Our target was a four-helix bundle protein from Verrucomicrobiae.

Target sequence: MEEREPTYDLEERTFQFALAVRLCISKFQWTKTQWSDCDQLLRSSGSVAANYIEANNAVSKPDFLFRIRIAKKEASESKLWLRLLGETSENESTQAALSVLFKESDELTRILATILRNSK

Starting binder sequence: MRSFRERYGEYAKDFMAAMRIRLRAAEEELEELRRNGDLSDPRVRRRIRQLEGAIEFLRETLEYRSQ

Predicted starting complex, target first:
């Protein structure tokens, strides 16, 4: 048990990340050139949570690791969209919110990478 | 092989814990800049505004309680 990932923490944590992204996008104004990046961020952030749920429901260790790799990849992709949105935003409140979410996506990426390394 | 705590102990336990850690870090950096920062430097003033925005967002996030 102690060598398993903290499934309770990450399932809720990835959900809360996806939710915080949605609330952030809903709160602020975006330029036309940012619309695609917002849409991509919505997809990638939701996919982190969805694939972590699938990892918890995996039928084998290879299936589990496959789902964790996807979740990590989507968390890393979320970092890209958050950085692009931040670099293209002029509003400092918008930039600050995106920076907070970037730090969360980066930490999720690192946690998922650690799970992969420890699971071999 | 590392224990669970060794593998994951340096990361926040959950989302709210991560936000609280980031809130404290932002508050500490803001206090440091206000106390010791060169306020004639526009980069320092911009950093202060960024920190103020981050603190606002973090507090709103921590207070969001919808289920």
């Amino acid at each position: 048990m102690e060598e398993r990932e903290p499934t309770y923490d990450l399932e809720e944590r990835t959900f809360q990340f996806a939710l915080a992204v949605r609330l952030c996008i809903s709160k602020f104004q975006w330029t036309k050139t940012q619309w695609s990046d917002c849409d991509q961020l919505l997809r990638s952030s939701g996919s982190v949570a969805a694939n972590y749920i699938e990892a918890n429901n995996a039928v084998s260790k290879p299936d589990f690791l496959f789902r964790i790799r996807i979740a990590k990849k989507e968390a890393s992709e979320s970092k890209l969209w958050l950085r692009l949105l931040g670099e293209t935003s002029e509003n400092e409140s918008t930039q600050a919110a995106l920076s907070v979410l970037f730090k969360e996506s980066d930490e999720l990426t690192r946690i998922l990478a650690t799970i992969l390394r420890n699971s071999k | 092989m590392r224990s669970f705590r060794e593998r994951y102990g340096e990361y926040a336990k959950d989302f709210m814990a991560a936000m609280r850690i980031r809130l404290r870090a932002a508050e500490e950096e803001l206090e440091e800049l206000r106390r010791n920062g060169d306020l004639s430097d526009p980069r320092v003033r911009r950093r202060i505004r960024q920190l103020e925005g981050a603190i606002e967002f973090l507090r709103e996030t921590l207070e969001y309680r919808s289920q």

All structures and binding effects here are model predictions, and experiments might tell a different story.

## Mutant 1: positions 22 and 49

Changing Arg22→Val and Arg49→Glu together was predicted to be highly unfavorable for binding. In the parent, meaning the best design so far, Arg22 on helix 2 formed salt bridges with the target's Glu104 and Glu107, and Arg49 on helix 3 formed one with its Glu92. The mutant could not be placed on the target with confidence. Valine carries no charge, and glutamate would face another acid, so lost charge pairing was a likely cause, though we could not apportion the blame. The parent stayed.

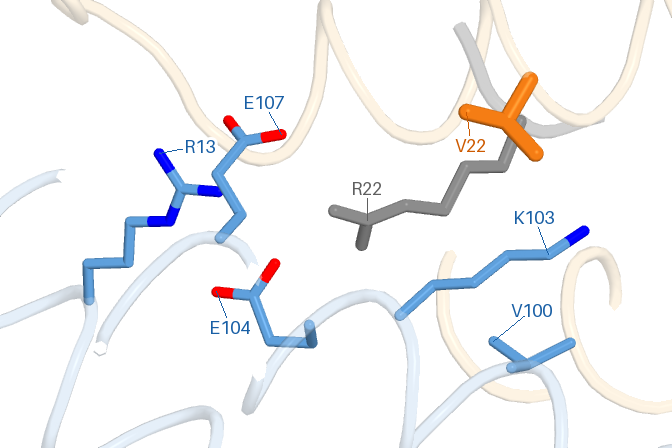
Arg22→Val, laid onto the parent's pose near target Arg13, Glu104 and Glu107, with the old side chain gray, the new one orange and target residues blue. Each close-up shows one of several predicted models, with close polar atoms joined by dashes; only those that persist from model to model count as bonds in the text.

## Mutant 2: position 7

With Arg7→Tyr in place, the binder appeared to match the parent in predicted binding. Arg7, on helix 1, had rested against the target's Asn118. The tyrosine kept that contact and also reached target Thr114 and Arg117. Touching more of the target brought no evident benefit here, and arginine was retained.

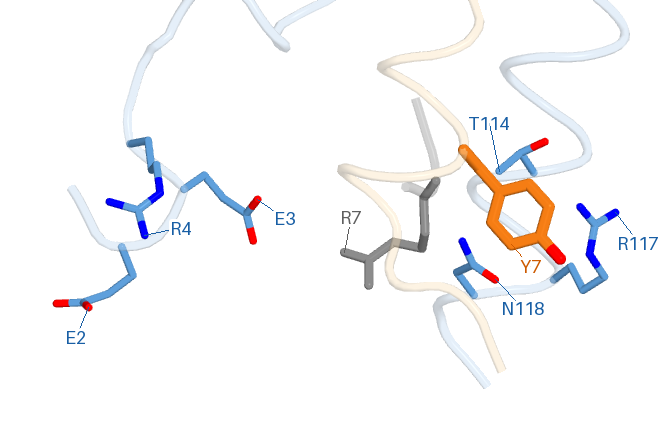
Arg7→Tyr beside target Thr114, Arg117 and Asn118.

## Mutant 3: position 58

Next came Leu58→Trp, and its consequence for complex formation was a large predicted loss. Leu58, on helix 3, had made a hydrophobic contact with the target's Val100. With tryptophan there, no reliable arrangement of the complex emerged. Both side chains are hydrophobic, so the likely problem was size: the double ring probably needed more room than the site offered. Leucine stayed.

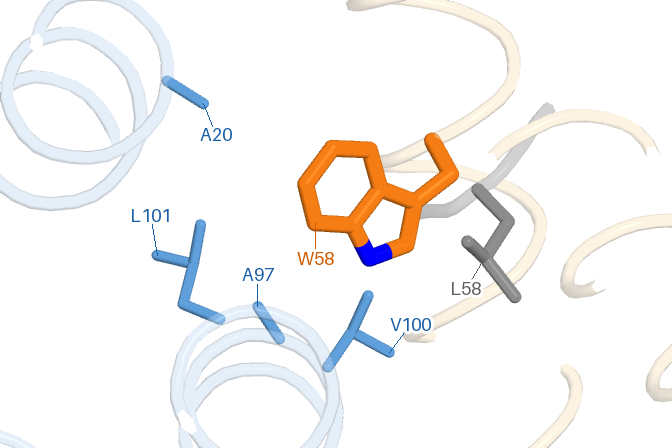
Leu58→Trp with target Ala20, Ala97, Val100 and Leu101.

## Mutant 4: position 50

What Gln50→Leu did to predicted binding, relative to the parent, was improve it. The glutamine, on helix 3, had only grazed the target's Gln95 and Ala96, whereas the leucine settled against target Glu92. A glutamate has a nonpolar stretch beneath its charged tip, and leucine may have made good use of that surface. Leucine also favors helices. This mutant became the new parent.

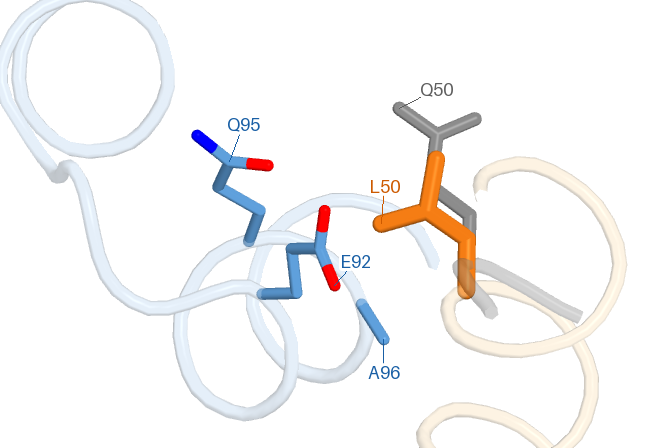
Gln50→Leu near target Glu92, Gln95 and Ala96.

## Mutant 5: position 4

Phe4→Ala was neutral for predicted binding. In this parent, Phe4 on helix 1 had no persistent contact with the target, and the alanine just brushed target Pro6. Removing a large ring presumably cost little because that ring had been doing little at the interface. The change was not carried forward.

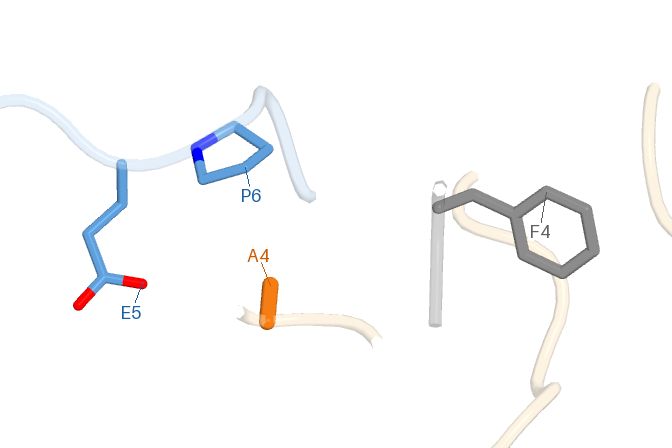
Phe4→Ala near target Glu5 and Pro6, with the old binder laid onto the new pose.

## Mutant 6: positions 16 and 65

With Met16→Leu and Arg65→Leu in place, the binder was predicted to underperform the parent. Met16, on helix 2, had made no lasting contact, and its replacement only skimmed the target's Gln16. Arg65, on helix 3, had touched that glutamine and formed a salt bridge with target Glu12. Leu65 gave up the bridge and lay against target Gln16 and Leu19.

The binder also moved. Its Glu56 gained a salt bridge to target Lys27, but its Tyr8 left target Ile111, and its Tyr11 left target Glu107 and Arg110. Those distant losses may have mattered, but we could not trace them to either change. Neither was kept.

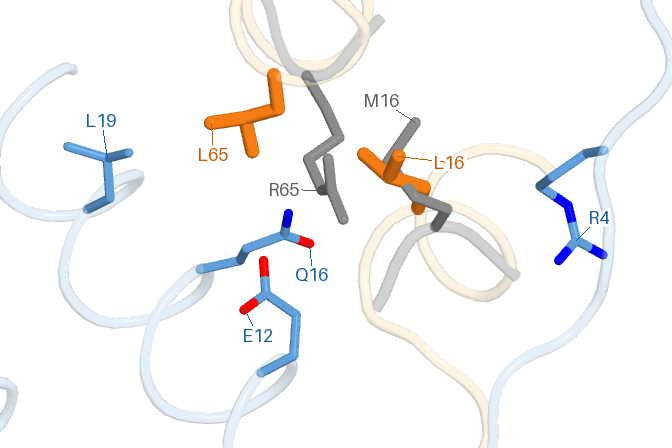
Arg65→Leu and Met16→Leu with target Glu12, Gln16 and Leu19.

## Mutant 7: positions 11 and 58

For the pair Tyr11→Phe and Leu58→Ile, the predicted consequence was a gain in binding. Phe11, in the loop after helix 1, lay against the target's Glu107, Arg110 and Ile111, just as the tyrosine had. Ile58 likewise stayed on target Val100. Elsewhere, the binder's Met19 moved from target Glu104 to Val100, and its Tyr8 lost touch with target Ile111.

Shedding a hydroxyl or reshaping an aliphatic side chain could each have refined the fit, but the contacts did not settle which helped. Both changes went into the new parent.

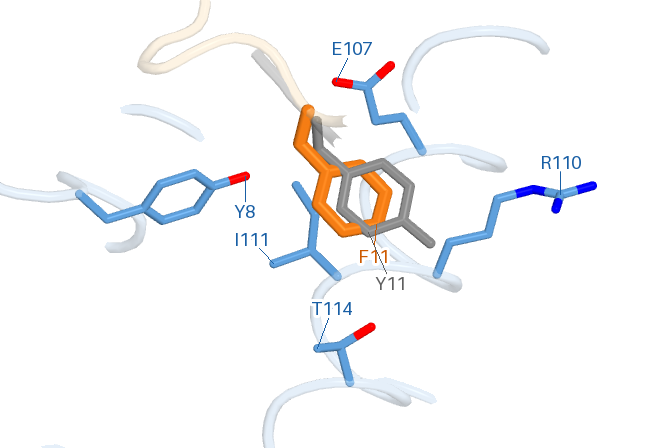
Tyr11→Phe among target Glu107, Arg110 and Ile111.

## Mutant 8: position 65

Arg65→Lys did essentially nothing to predicted binding. The arginine had formed a salt bridge with the target's Glu12, and had both leaned on and hydrogen-bonded to target Gln16. Lysine kept the positive charge and the contact with Gln16, but made neither polar bond. Those bonds therefore seemed dispensable, perhaps because water competes well for them near the binder's end. Arginine remained.

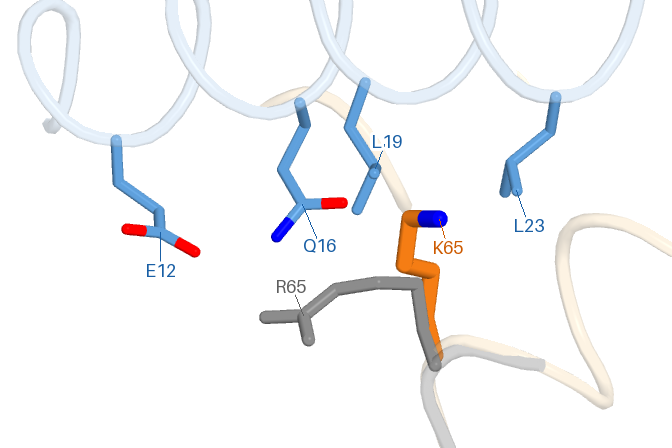
Arg65→Lys near target Glu12, Gln16 and Leu19.

## Mutant 9: position 60

Glu60→Ser was predicted to be neutral for binding. Glu60, on helix 3, had formed a salt bridge with the target's Lys27, which the short, uncharged serine could hardly reach. Meanwhile the binder's Tyr64 picked up a contact with target Leu19. Either that compensated, or the bridge had been worth little. The parent was unchanged.

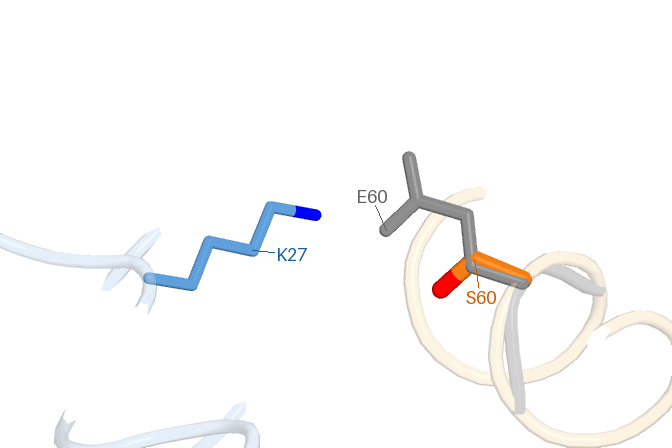
Glu60→Ser opposite target Lys27.

## Mutant 10: position 57

With Phe57→Leu in place, the binder fell far short of the parent in predicted binding. The ring, on helix 3, had covered a hydrophobic patch formed by the target's Cys24, Ala97, Val100 and Leu101. Leucine reached only Ala97 and Val100.

Along the same helix, Arg46 lost its salt bridge to target Glu92, Tyr64 left target Leu23, and Arg65 came away from target Gln16. A new contact between binder Lys13 and target Tyr8 did not make up for this. We inferred that the full ring was needed to fill the patch and seat the helix. Phenylalanine stayed.

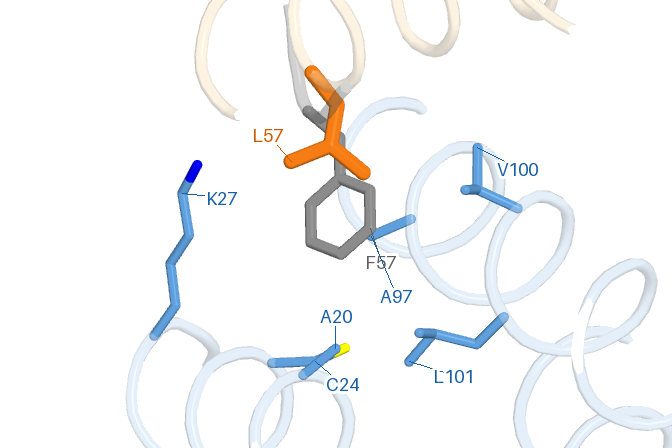
Phe57→Leu facing target Cys24, Ala97, Val100 and Leu101.

## Mutant 11: position 60

Then came Glu60→Asn, which made no real difference to predicted complex formation. Like serine, asparagine traded the salt bridge with the target's Lys27 for a glancing contact. This time nothing was gained elsewhere, which strengthened the view that the bridge contributed little. We continued with glutamate.

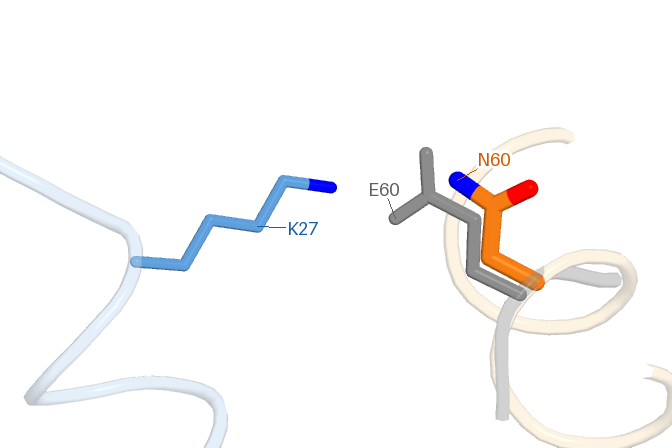
Glu60→Asn opposite target Lys27.

## Mutant 12: position 8

What Tyr8→Arg did to predicted binding was essentially nothing. The binder's Tyr8, on helix 1, had nestled against the target's own Tyr8, Thr114 and Ile115, while arginine found no stable partner. The binder's Phe4, which in this parent touched target Tyr8, lost that contact, and its Ala12 lost a backbone hydrogen bond to the same residue. The contacts did not explain why so much could go at so little cost. Tyrosine was retained.

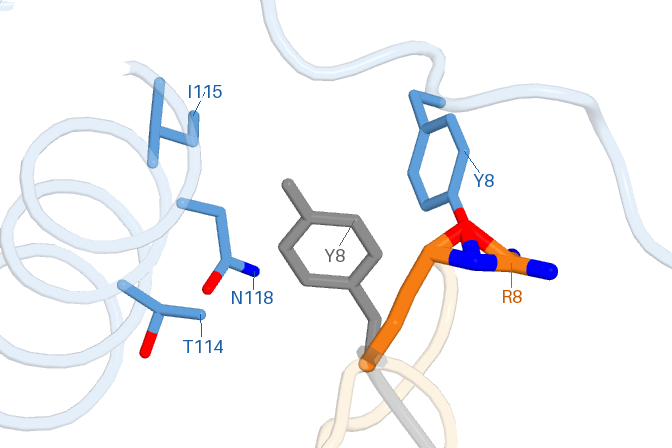
Binder Tyr8→Arg near target Tyr8, Thr114 and Ile115.

## Mutant 13: positions 4 and 64

Phe4→Glu combined with Tyr64→Ile was neutral for predicted binding. Phe4 had touched the target's Tyr8; the glutamate instead met target Pro6 and sat near the like-charged Glu5. On helix 3, Tyr64 had rested on target Leu23, which isoleucine only brushed. The backbone hydrogen bond from binder Ala12 to target Tyr8 also disappeared. Neither ring seemed essential, although offsetting effects could not be excluded. The parent stood.

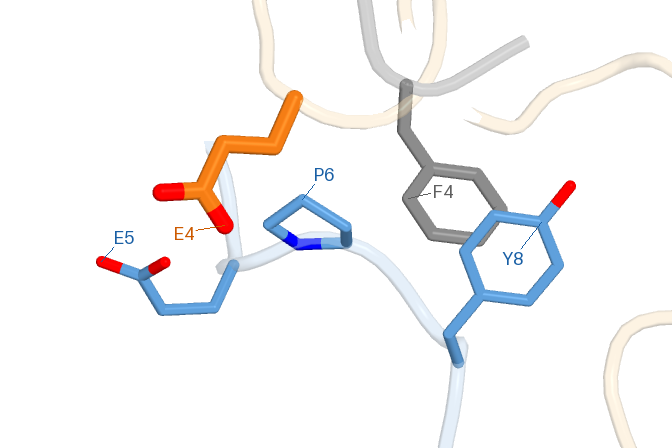
Phe4→Glu near target Glu5, Pro6 and Tyr8.

## Mutant 14: position 65

With Arg65→His in place, predicted binding was about level with the parent's. Histidine preserved both the close contact and the hydrogen bond with the target's Gln16, but not the salt bridge to Glu12. As with lysine, that bridge appeared optional, so its loss alone was unlikely to explain the earlier double-leucine mutant. Arginine stayed.

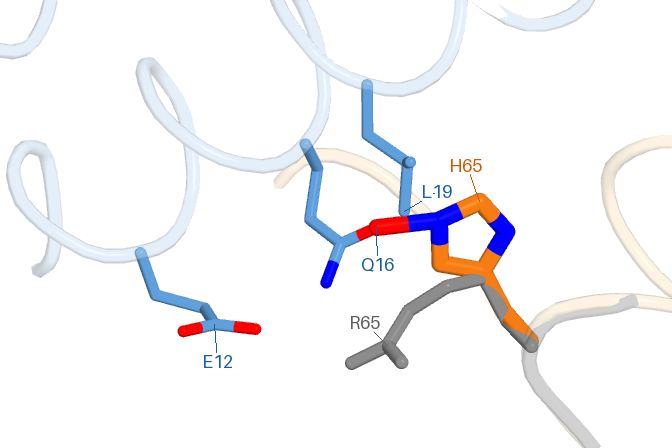
Arg65→His near target Glu12, Gln16 and Leu19.

## Mutant 15: position 15

For Phe15→Asn, the predicted consequence was a severe loss of binding. Phe15, on helix 2, had lain against the target's Arg13, Gln16 and Glu104, and without it the complex had no dependable predicted structure. Those neighbors are polar, but their carbon chains can cradle a flat ring. The small, polar asparagine probably left that space unfilled. The change was dropped.

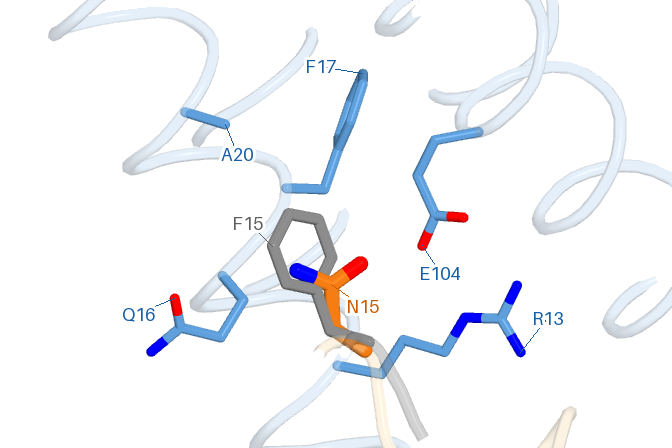
Phe15→Asn among target Arg13, Gln16, Phe17 and Glu104.

## Mutant 16: positions 8 and 15

What Tyr8→Gln and Phe15→Met together did to predicted binding was reduce it. Gln8 gave up the target's Thr114 and Ile115 and only grazed target Tyr8, which also lost its contacts with binder Phe4 and Ala12. Met15 kept target Gln16 and Glu104, and exchanged Arg13 for Phe17.

Because arginine at position 8 had shed similar contacts without penalty, suspicion fell on the methionine, a flexible substitute for a rigid ring. That remained an inference, as neither change was tested alone. Both were discarded.

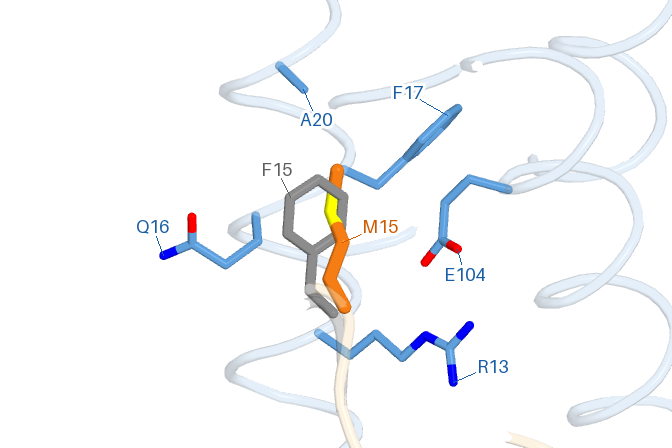
Phe15→Met among target Arg13, Gln16, Phe17 and Glu104.

## Mutant 17: positions 11 and 13

Phe11→Tyr with Lys13→Glu, both in the binder's loop, was predicted to be unfavorable for binding. Position 11 left the target's Glu107, Arg110 and Ile111 for Pro6. Lys13 had lightly touched target Tyr8, whereas Glu13 made a backbone hydrogen bond to target Arg13.

The binder sat differently, too. Its Phe4 moved from target Tyr8 to Ser60, Lys61 and Phe64, and its Tyr8 lost target Tyr8 and Thr114. Tyrosine had occupied the usual site in earlier parents, so the charge reversal may have driven the move, but it was not isolated. We kept the parent.

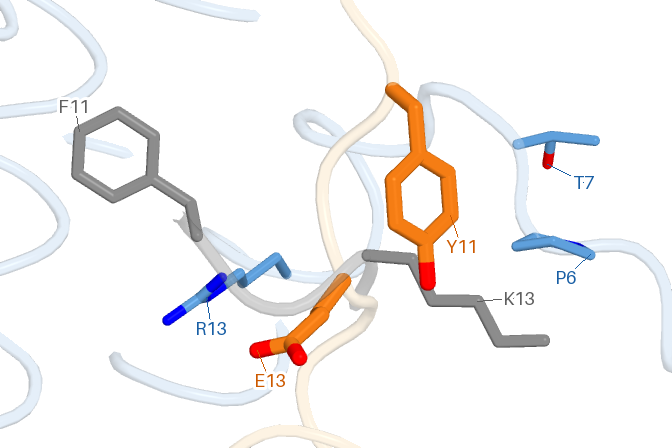
Phe11→Tyr and Lys13→Glu near target Pro6, Thr7 and Arg13, with the old binder laid onto the new pose.

## Mutant 18: positions 15 and 54

With Phe15→Trp and Ala54→Phe in place, the binder was expected to bind less well than the parent. Trp15 kept the target's Arg13, Gln16 and Glu104 and added Phe17 and Ala20. Ala54, on helix 3, had skimmed target Ala96 and Val100, while Phe54 pressed against Ser99, Val100 and Lys103.

The binder was displaced, however. Its Met19 regained target Glu104, but hydrogen bonds from its Ala12 backbone to target Glu107 and from its Arg65 to target Gln16 were lost. The extra bulk, from either ring or both, may have pushed it out of register. Neither change was kept.

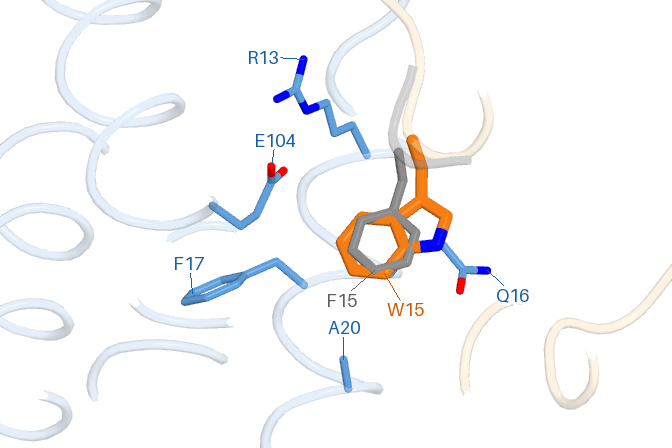
Phe15→Trp among target Arg13, Gln16, Phe17, Ala20 and Glu104.

## What the target wanted

The best design overall was mutant 7, carrying Tyr11→Phe, Gln50→Leu and Leu58→Ile. Its interface was modelled with confidence, and it was predicted to bind far better than the starting design.

Final binder sequence: MRSFRERYGEFAKDFMAAMRIRLRAAEEELEELRRNGDLSDPRVRRRIRLLEGAIEFIRETLEYRSQ

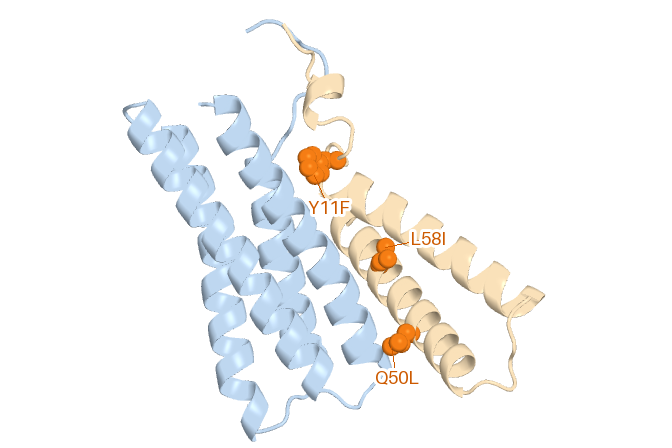
The final complex, with the target pale blue, the binder pale orange and the side chains that differ from the start as orange spheres.

Above all, the predictions favored phenylalanine at binder positions 15 and 57, the first against target Arg13, Gln16 and Glu104, the second over target Cys24, Ala97, Val100 and Leu101. They favored leucine at 50, beside target Glu92. As a pair, they also favored phenylalanine at 11, against target Glu107, Arg110 and Ile111, and a medium-sized aliphatic residue, isoleucine, at 58 on target Val100. Arg22 and Arg49, facing the target's glutamates, looked worth keeping, though they were only changed together.

Binder positions 4, 7, 8, 60, 64 and 65 each tolerated some substitution, and the salt bridges to target Lys27 and Glu12 appeared optional. The predictions argued against shrinking the rings at 15 or 57, putting tryptophan at 58, enlarging 15 and 54 together, or removing the positive charges at 22 and 49 at once.